# Side-chain changes in a minibinder against an AsnC family regulator

The target is an AsnC family transcriptional regulator from Rhodobacterales.

Target sequence: MDRHRRGRFEKDGDVDLDPTNRRILAELARNARQSTAAIARAVHLSRQAVQDRIRAMEDQNIITGYHAAVTEAAAPLRAMILLQFATRPCAPALTWLSEVSGITYVASLAGEWDAMAMIAVADTDALTQLNDQIAKSPLIERAQSQIILKEQR

Starting binder sequence: GLRDFLSRLWISARAARDDGDPEDRRFLLASWEAMERGLREAEAAGAPPDAPIPLRTPDGEDVEVTLALLQRMVDFFRGFVEAVRAQ

In silico complex, binder last:
Amino acid sequence: MDRHRRGRFEKDGDVDLDPTNRRILAELARNARQSTAAIARAVHLSRQAVQDRIRAMEDQNIITGYHAAVTEAAAPLRAMILLQFATRPCAPALTWLSEVSGITYVASLAGEWDAMAMIAVADTDALTQLNDQIAKSPLIERAQSQIILKEQR
Amino acid sequence: GLRDFLSRLWISARAARDDGDPEDRRFLLASWEAMERGLREAEAAGAPPDAPIPLRTPDGEDVEVTLALLQRMVDFFRGFVEAVRAQ
Repeated sequence: MDRHRRGRFEKDGDVDLDPTNRRILAELARNARQSTAAIARAVHLSRQAVQDRIRAMEDQNIITGYHAAVTEAAAPLRAMILLQFATRPCAPALTWLSEVSGITYVASLAGEWDAMAMIAVADTDALTQLNDQIAKSPLIERAQSQIILKEQR
Repeated sequence: GLRDFLSRLWISARAARDDGDPEDRRFLLASWEAMERGLREAEAAGAPPDAPIPLRTPDGEDVEVTLALLQRMVDFFRGFVEAVRAQ
């Protein structure tokens, strides 16, 4: 991860990308560790042109980072939880939720539910403790959790 | 209403604990006193968990909570109040 600078694109949800950059992004999403040469073959550009485009997208915050997908051997039990907040506005409750141990991802939703969160914990006792913490919170009106049986990557 | 009060109380509890903000400190402590008083009175009356308990917020607004929710609020904010009083 080389640079995070504001580029010519605004982060307002109205950014448009040319088709070649979209193909490069798709290759990186499939395997970010493939060589520039391999990407160049896939998108029919020179290696240098791909490198220049990737650097430009990094500089413009179109590529905001790279992450490893790693095994969670210490927390193999995965679950998803849907929540309705008891607060208005909801944003402060999102902050509290993101701080709960075992929650690895939080998103605000449109519709019936206010938020969803992804959970990774060691076992069912830890899941019960997390669910109890949620149930005790006055910031949460309703919660519904489901254990994830299989994840497909 | 209750949702606005809860949101304000959560924001104030954090600001009072972390930043020592005097207005948030006053809001948290006054809210705590109202909640603790309401809980004591409801318990003394033998109120069931779904009993409606009126609270007067520090802003002068009347809100209504169940006894069960009031207990959760008291339990949740106790640590913030203790931290603020220790400052």

All structures and binding outcomes here are predictions drawn from modeled interfaces, not measurements.

## 1. L6Q

The change L6Q, in the binder's first helix, gives far lower predicted affinity than the starting design, which remains the current lead. L6 only grazes target A86, T87, P138 and L139, and the variant cannot be placed reliably on the target. A polar amide may be poorly tolerated beside this largely nonpolar patch.

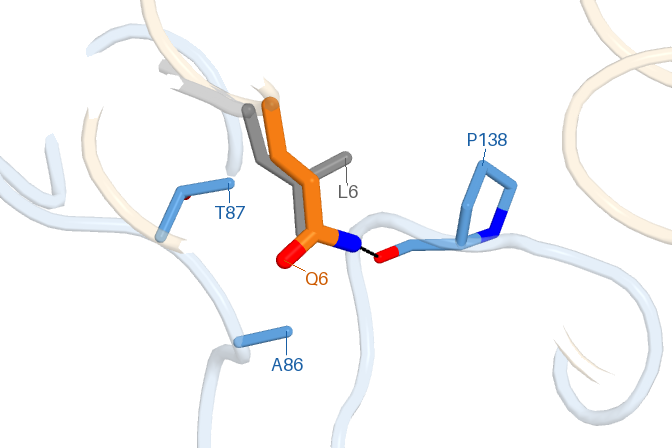
L6Q near target A86, T87 and P138, with the old side chain gray, the new one orange and target residues blue. Here and below, any dashes link polar atoms that lie close in one sampled model; some don't hold up in repeat predictions, and the text doesn't count them.

## 2. D4E

With D4E, also in helix 1, predicted affinity is higher, and this variant becomes the current lead. Aspartate hardly reaches target R88, whereas glutamate, one methylene longer, rests against it. The extra reach probably suits an acid facing this basic loop residue. Binder R3 also gains a salt bridge to target E141.

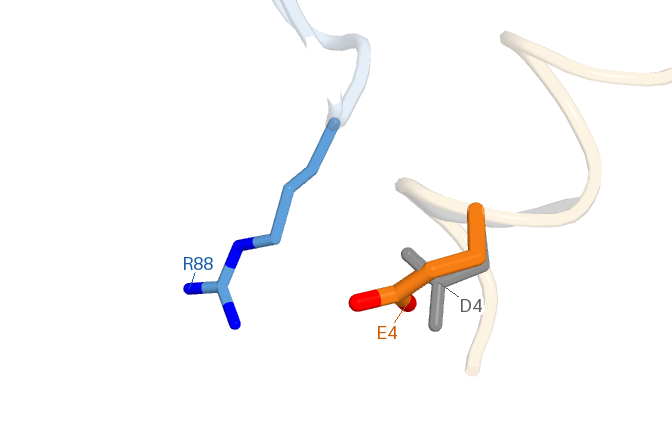
D4E beside target R88.

## 3. R72V and M73E

Combining R72V and M73E in helix 3 makes predicted affinity far lower. In the current lead, R72 lies against target K136 and M73 against target P138; the variant has no dependable bound arrangement. Shortening one side chain or setting a charge beside the proline ring could each be costly, but their effects cannot be separated.

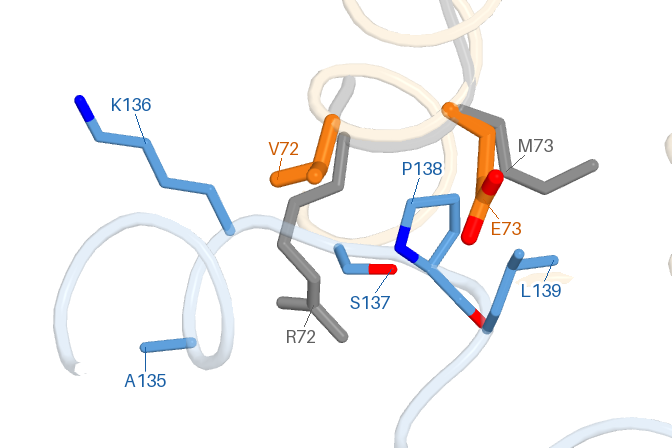
R72V and M73E, overlaid on the earlier design's pose, near target A135, K136, S137, P138 and L139.

## 4. W10Y

W10Y raises predicted affinity and is carried forward. From helix 1, both aromatic rings contact target P92, W96 and L139. Tyrosine gives up tryptophan's hydrogen bond to the P92 backbone, and the salt bridge from binder R3 to target E141 also disappears. The smaller ring may fit this hydrophobic surface more comfortably, though the contacts alone do not explain the gain.

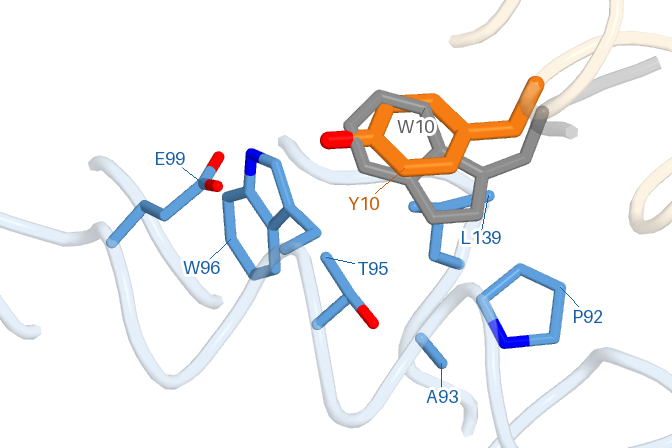
W10Y among target P92, T95, W96, E99 and L139.

## 5. I11L and F76Y

Predicted affinity is far lower when I11L and F76Y are made together. Either residue at binder position 11 touches target P92. In helix 3, F76 sits against target W96, P138 and L139, while tyrosine keeps only the P138 packing and forms a hydrogen bond to W96. That bond may be a poor trade for nonpolar contact, although I11L could share the blame.

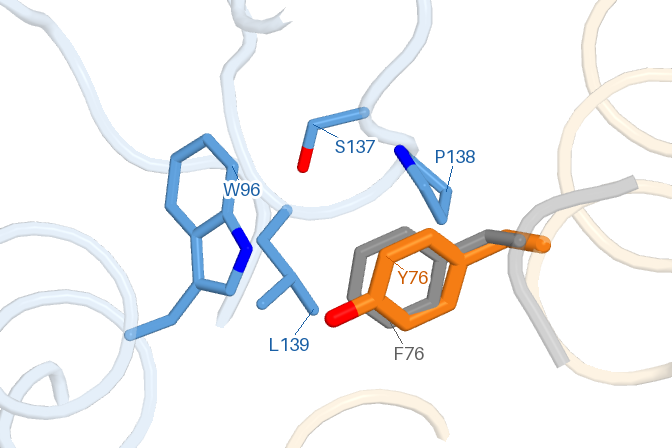
F76Y with target W96, S137, P138 and L139.

## 6. R72F

The single change R72F leaves predicted affinity far below that of the current lead. Arginine lies along target K136, but no trustworthy complex emerges with phenylalanine. A rigid, uncharged ring seems a poor substitute for a flexible chain with a polar tip at this site.

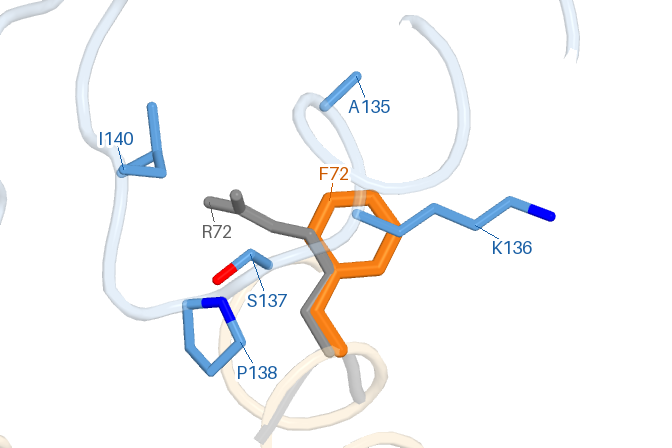
R72F near target A135, K136, S137, P138 and I140.

## 7. L2R and S7A

The variant carrying L2R and S7A has higher predicted affinity and becomes the current lead. Binder position 2 makes no lasting target contact before or after. A7 stays against target T87 without serine's hydrogen bond to the target P89 backbone, and binder L6 now settles onto target T87 and L139. Alanine may stabilize helix 1 or let it sit closer, but neither change is tested alone.

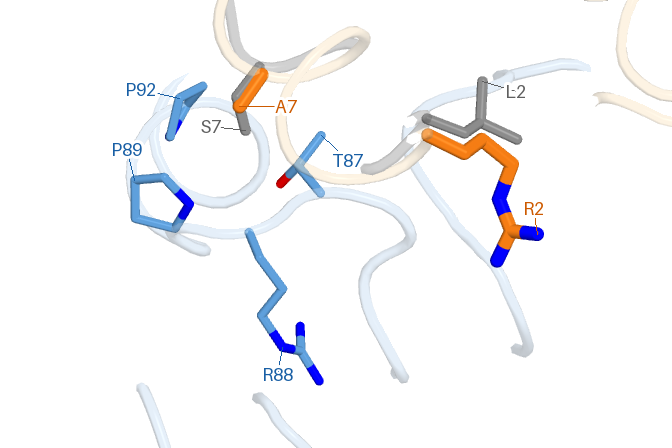
S7A and L2R, shown with target T87, R88, P89 and P92.

## 8. R3S

R3S leaves predicted affinity about the same and is not kept. Serine loses the hydrogen bond to the target F85 backbone and the contact with target A86, while binder L6 loosens from target T87 and L139. Position 3 still touches target T87 and R88 and keeps its backbone-to-backbone hydrogen bond with R88. Removing a positive charge near R88 may offset the losses.

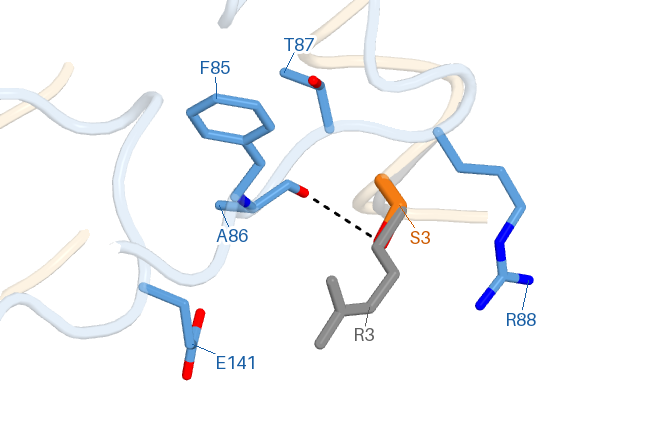
R3S beside target F85, A86, T87, R88 and E141.

## 9. R72K and F76Y

Together, R72K and F76Y lower predicted affinity. Lysine preserves the contact with target K136, adds one with P138 and donates a hydrogen bond to the A135 backbone; binder L6 also picks up target A86. Y76 holds target W96 and P138 but loses L139. Both variants containing F76Y lose that contact and fare worse, which casts suspicion on the hydroxyl without isolating it.

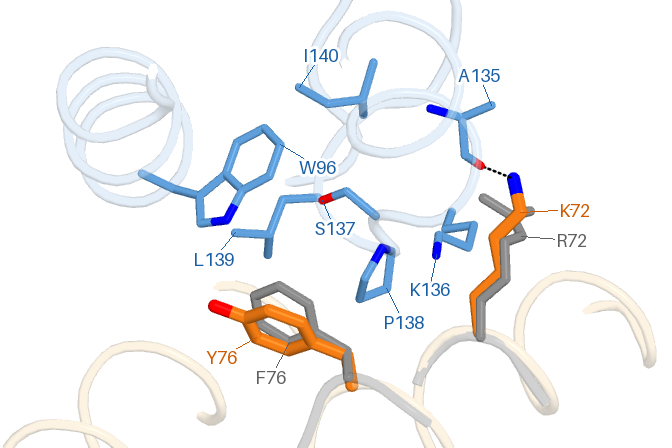
R72K and F76Y with target W96, A135, K136, P138 and L139.

## 10. A34E

Predicted affinity is essentially unchanged by A34E, so the current lead stands. This helix 2 position has no persistent target contact with either side chain. Binder L6 loses its packing against target T87 and L139 at no evident cost, suggesting that those particular contacts are marginal.

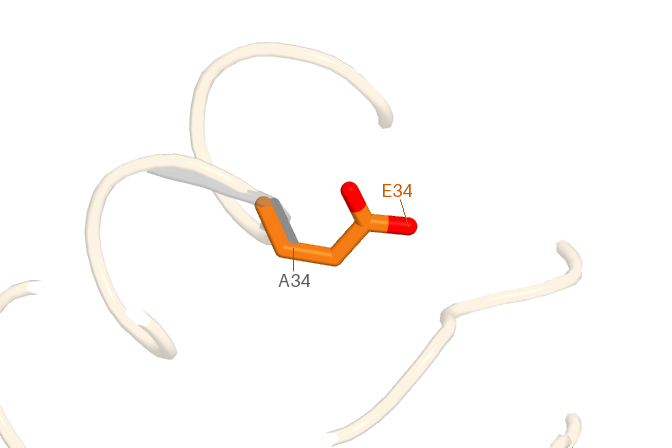
A34E, with no target residue near enough to draw.

## 11. P52R

P52R makes no appreciable difference to predicted affinity and is set aside. Neither proline nor arginine engages the target from this binder strand, which probably explains why such a large shift in shape and charge is tolerated.

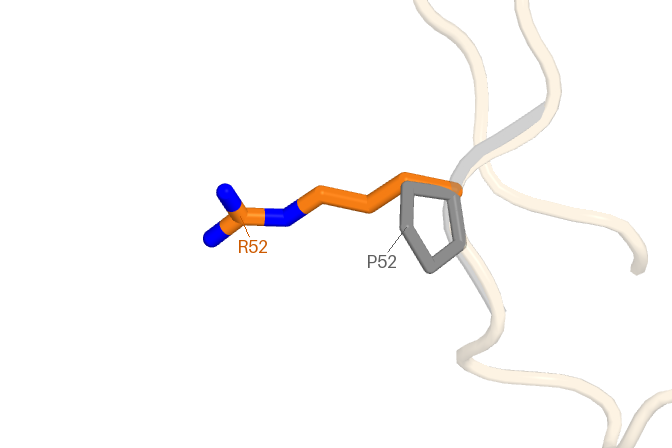
P52R, with no target residue in close range.

## 12. E4W and Y10I

Pairing E4W with Y10I gives lower predicted affinity than the current lead. Tryptophan merely brushes target R88, where glutamate sits snugly. Isoleucine retains target P92 and L139 but misses W96, and binder L6 slips from target T87 and L139. A new salt bridge between binder R2 and target E141 evidently does not compensate. Losing the acid, the aromatic ring at position 10 or both may account for the decline.

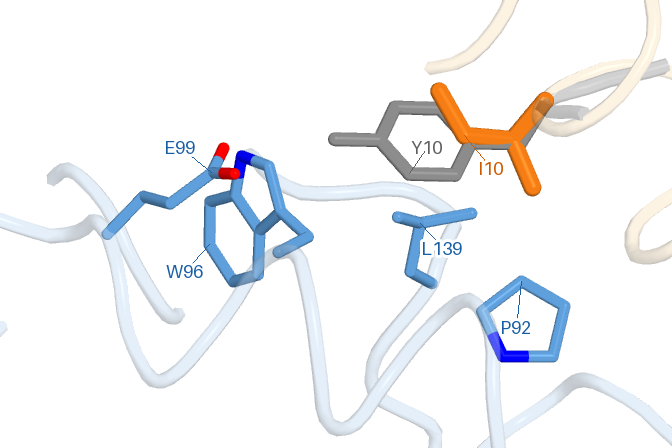
Y10I facing target P92, W96, E99 and L139.

## 13. W32F

With W32F, predicted affinity stays level, and the current lead is retained. Neither ring makes steady contact with the target from helix 2, so the difference in size appears to matter little to the interface.

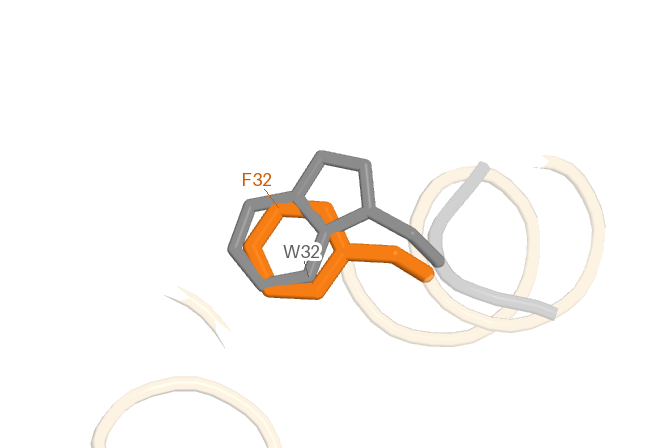
W32F, too far from the target for any of its residues to appear.

## 14. A86R

A86R, near the end of the binder's third helix, yields much the same predicted affinity and is not adopted. Neither side chain holds a target contact. Binder L6 again eases away from target T87 and L139 without an apparent penalty.

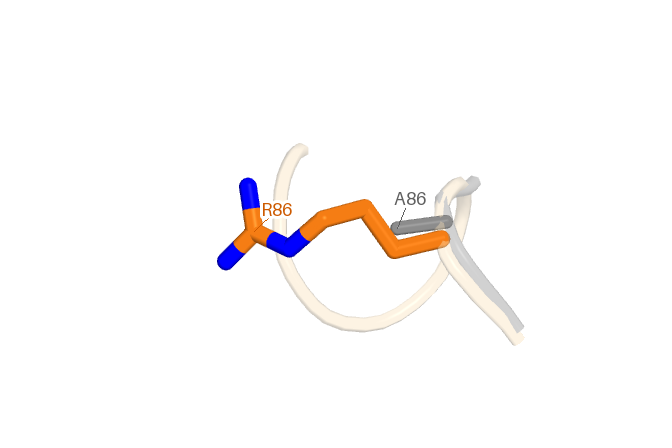
The binder change A86R, with no target residue nearby to show.

## 15. L6F and A7L

Introducing L6F with A7L sends predicted affinity far lower. In the current lead, L6 fits against target T87, P138 and L139, and A7 against T87. The variant has no reliable binding geometry. Crowding against the target loops is a plausible cause, since both neighbors grow, though either change could be responsible.

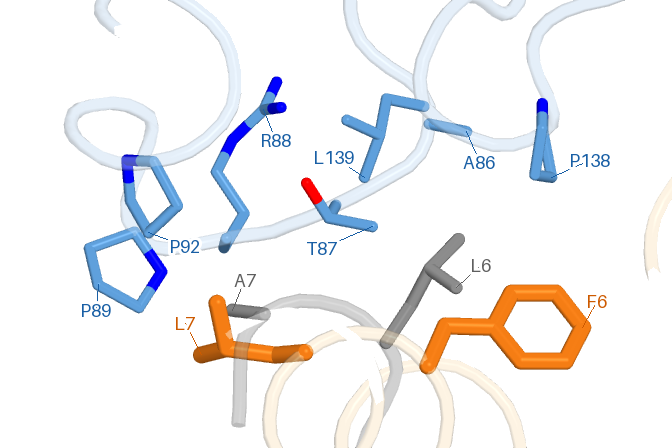
L6F and A7L near target A86, T87, R88, P89, P92, P138 and L139.

## 16. D24G

After D24G, predicted affinity is roughly where it was, and the change is dropped. Position 24, in binder helix 2, forms no stable target contact as aspartate or glycine. The contacts of binder L6 with target T87 and L139 lapse once more, with little apparent effect.

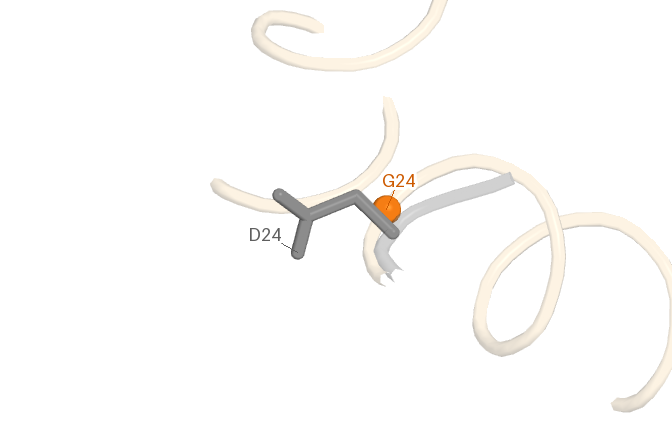
D24G, with no target residue within drawing distance.

## The final design and what the target favors

The best design is variant 7, which carries L2R, D4E, S7A and W10Y. Its predicted affinity is far higher than that of the starting design, and its interface is modeled with confidence.

Final binder sequence: GRREFLARLYISARAARDDGDPEDRRFLLASWEAMERGLREAEAAGAPPDAPIPLRTPDGEDVEVTLALLQRMVDFFRGFVEAVRAQ

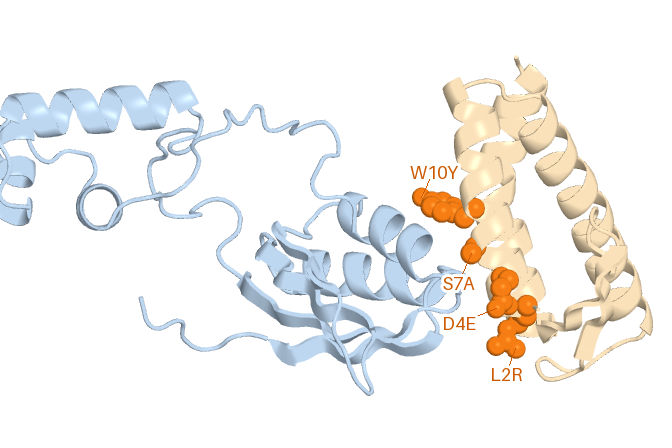
The whole final complex, with the target pale blue, the binder pale orange and side chains that differ from the start as orange spheres.

The predictions favor a binder whose helices 1 and 3 cover the hydrophobic surface formed by target P92, W96, P138 and L139. At binder position 10, tyrosine does better than tryptophan, and phenylalanine appears preferable to tyrosine at 76. Binder I11, L69 and M73 add nonpolar contact, and R14 forms a salt bridge with target E99, although none of these four is varied alone.

Along the target loop around T87 and R88, the favored binder has glutamate at 4, leucine at 6 and a small residue at 7. Position 3 supplies a backbone hydrogen bond as either arginine or serine. Opposite target K136, a long, flexible basic side chain seems to suit binder position 72.

The predictions argue against glutamine at 6 and phenylalanine at 72. With less certainty, because the changes come in pairs, they also disfavor added bulk at 6 and 7, valine at 72 with an acid at 73, tryptophan at 4 with isoleucine at 10, and a hydroxyl at 76. The changes tried away from the interface, at binder positions 24, 32, 34, 52 and 86, offer no predicted gain.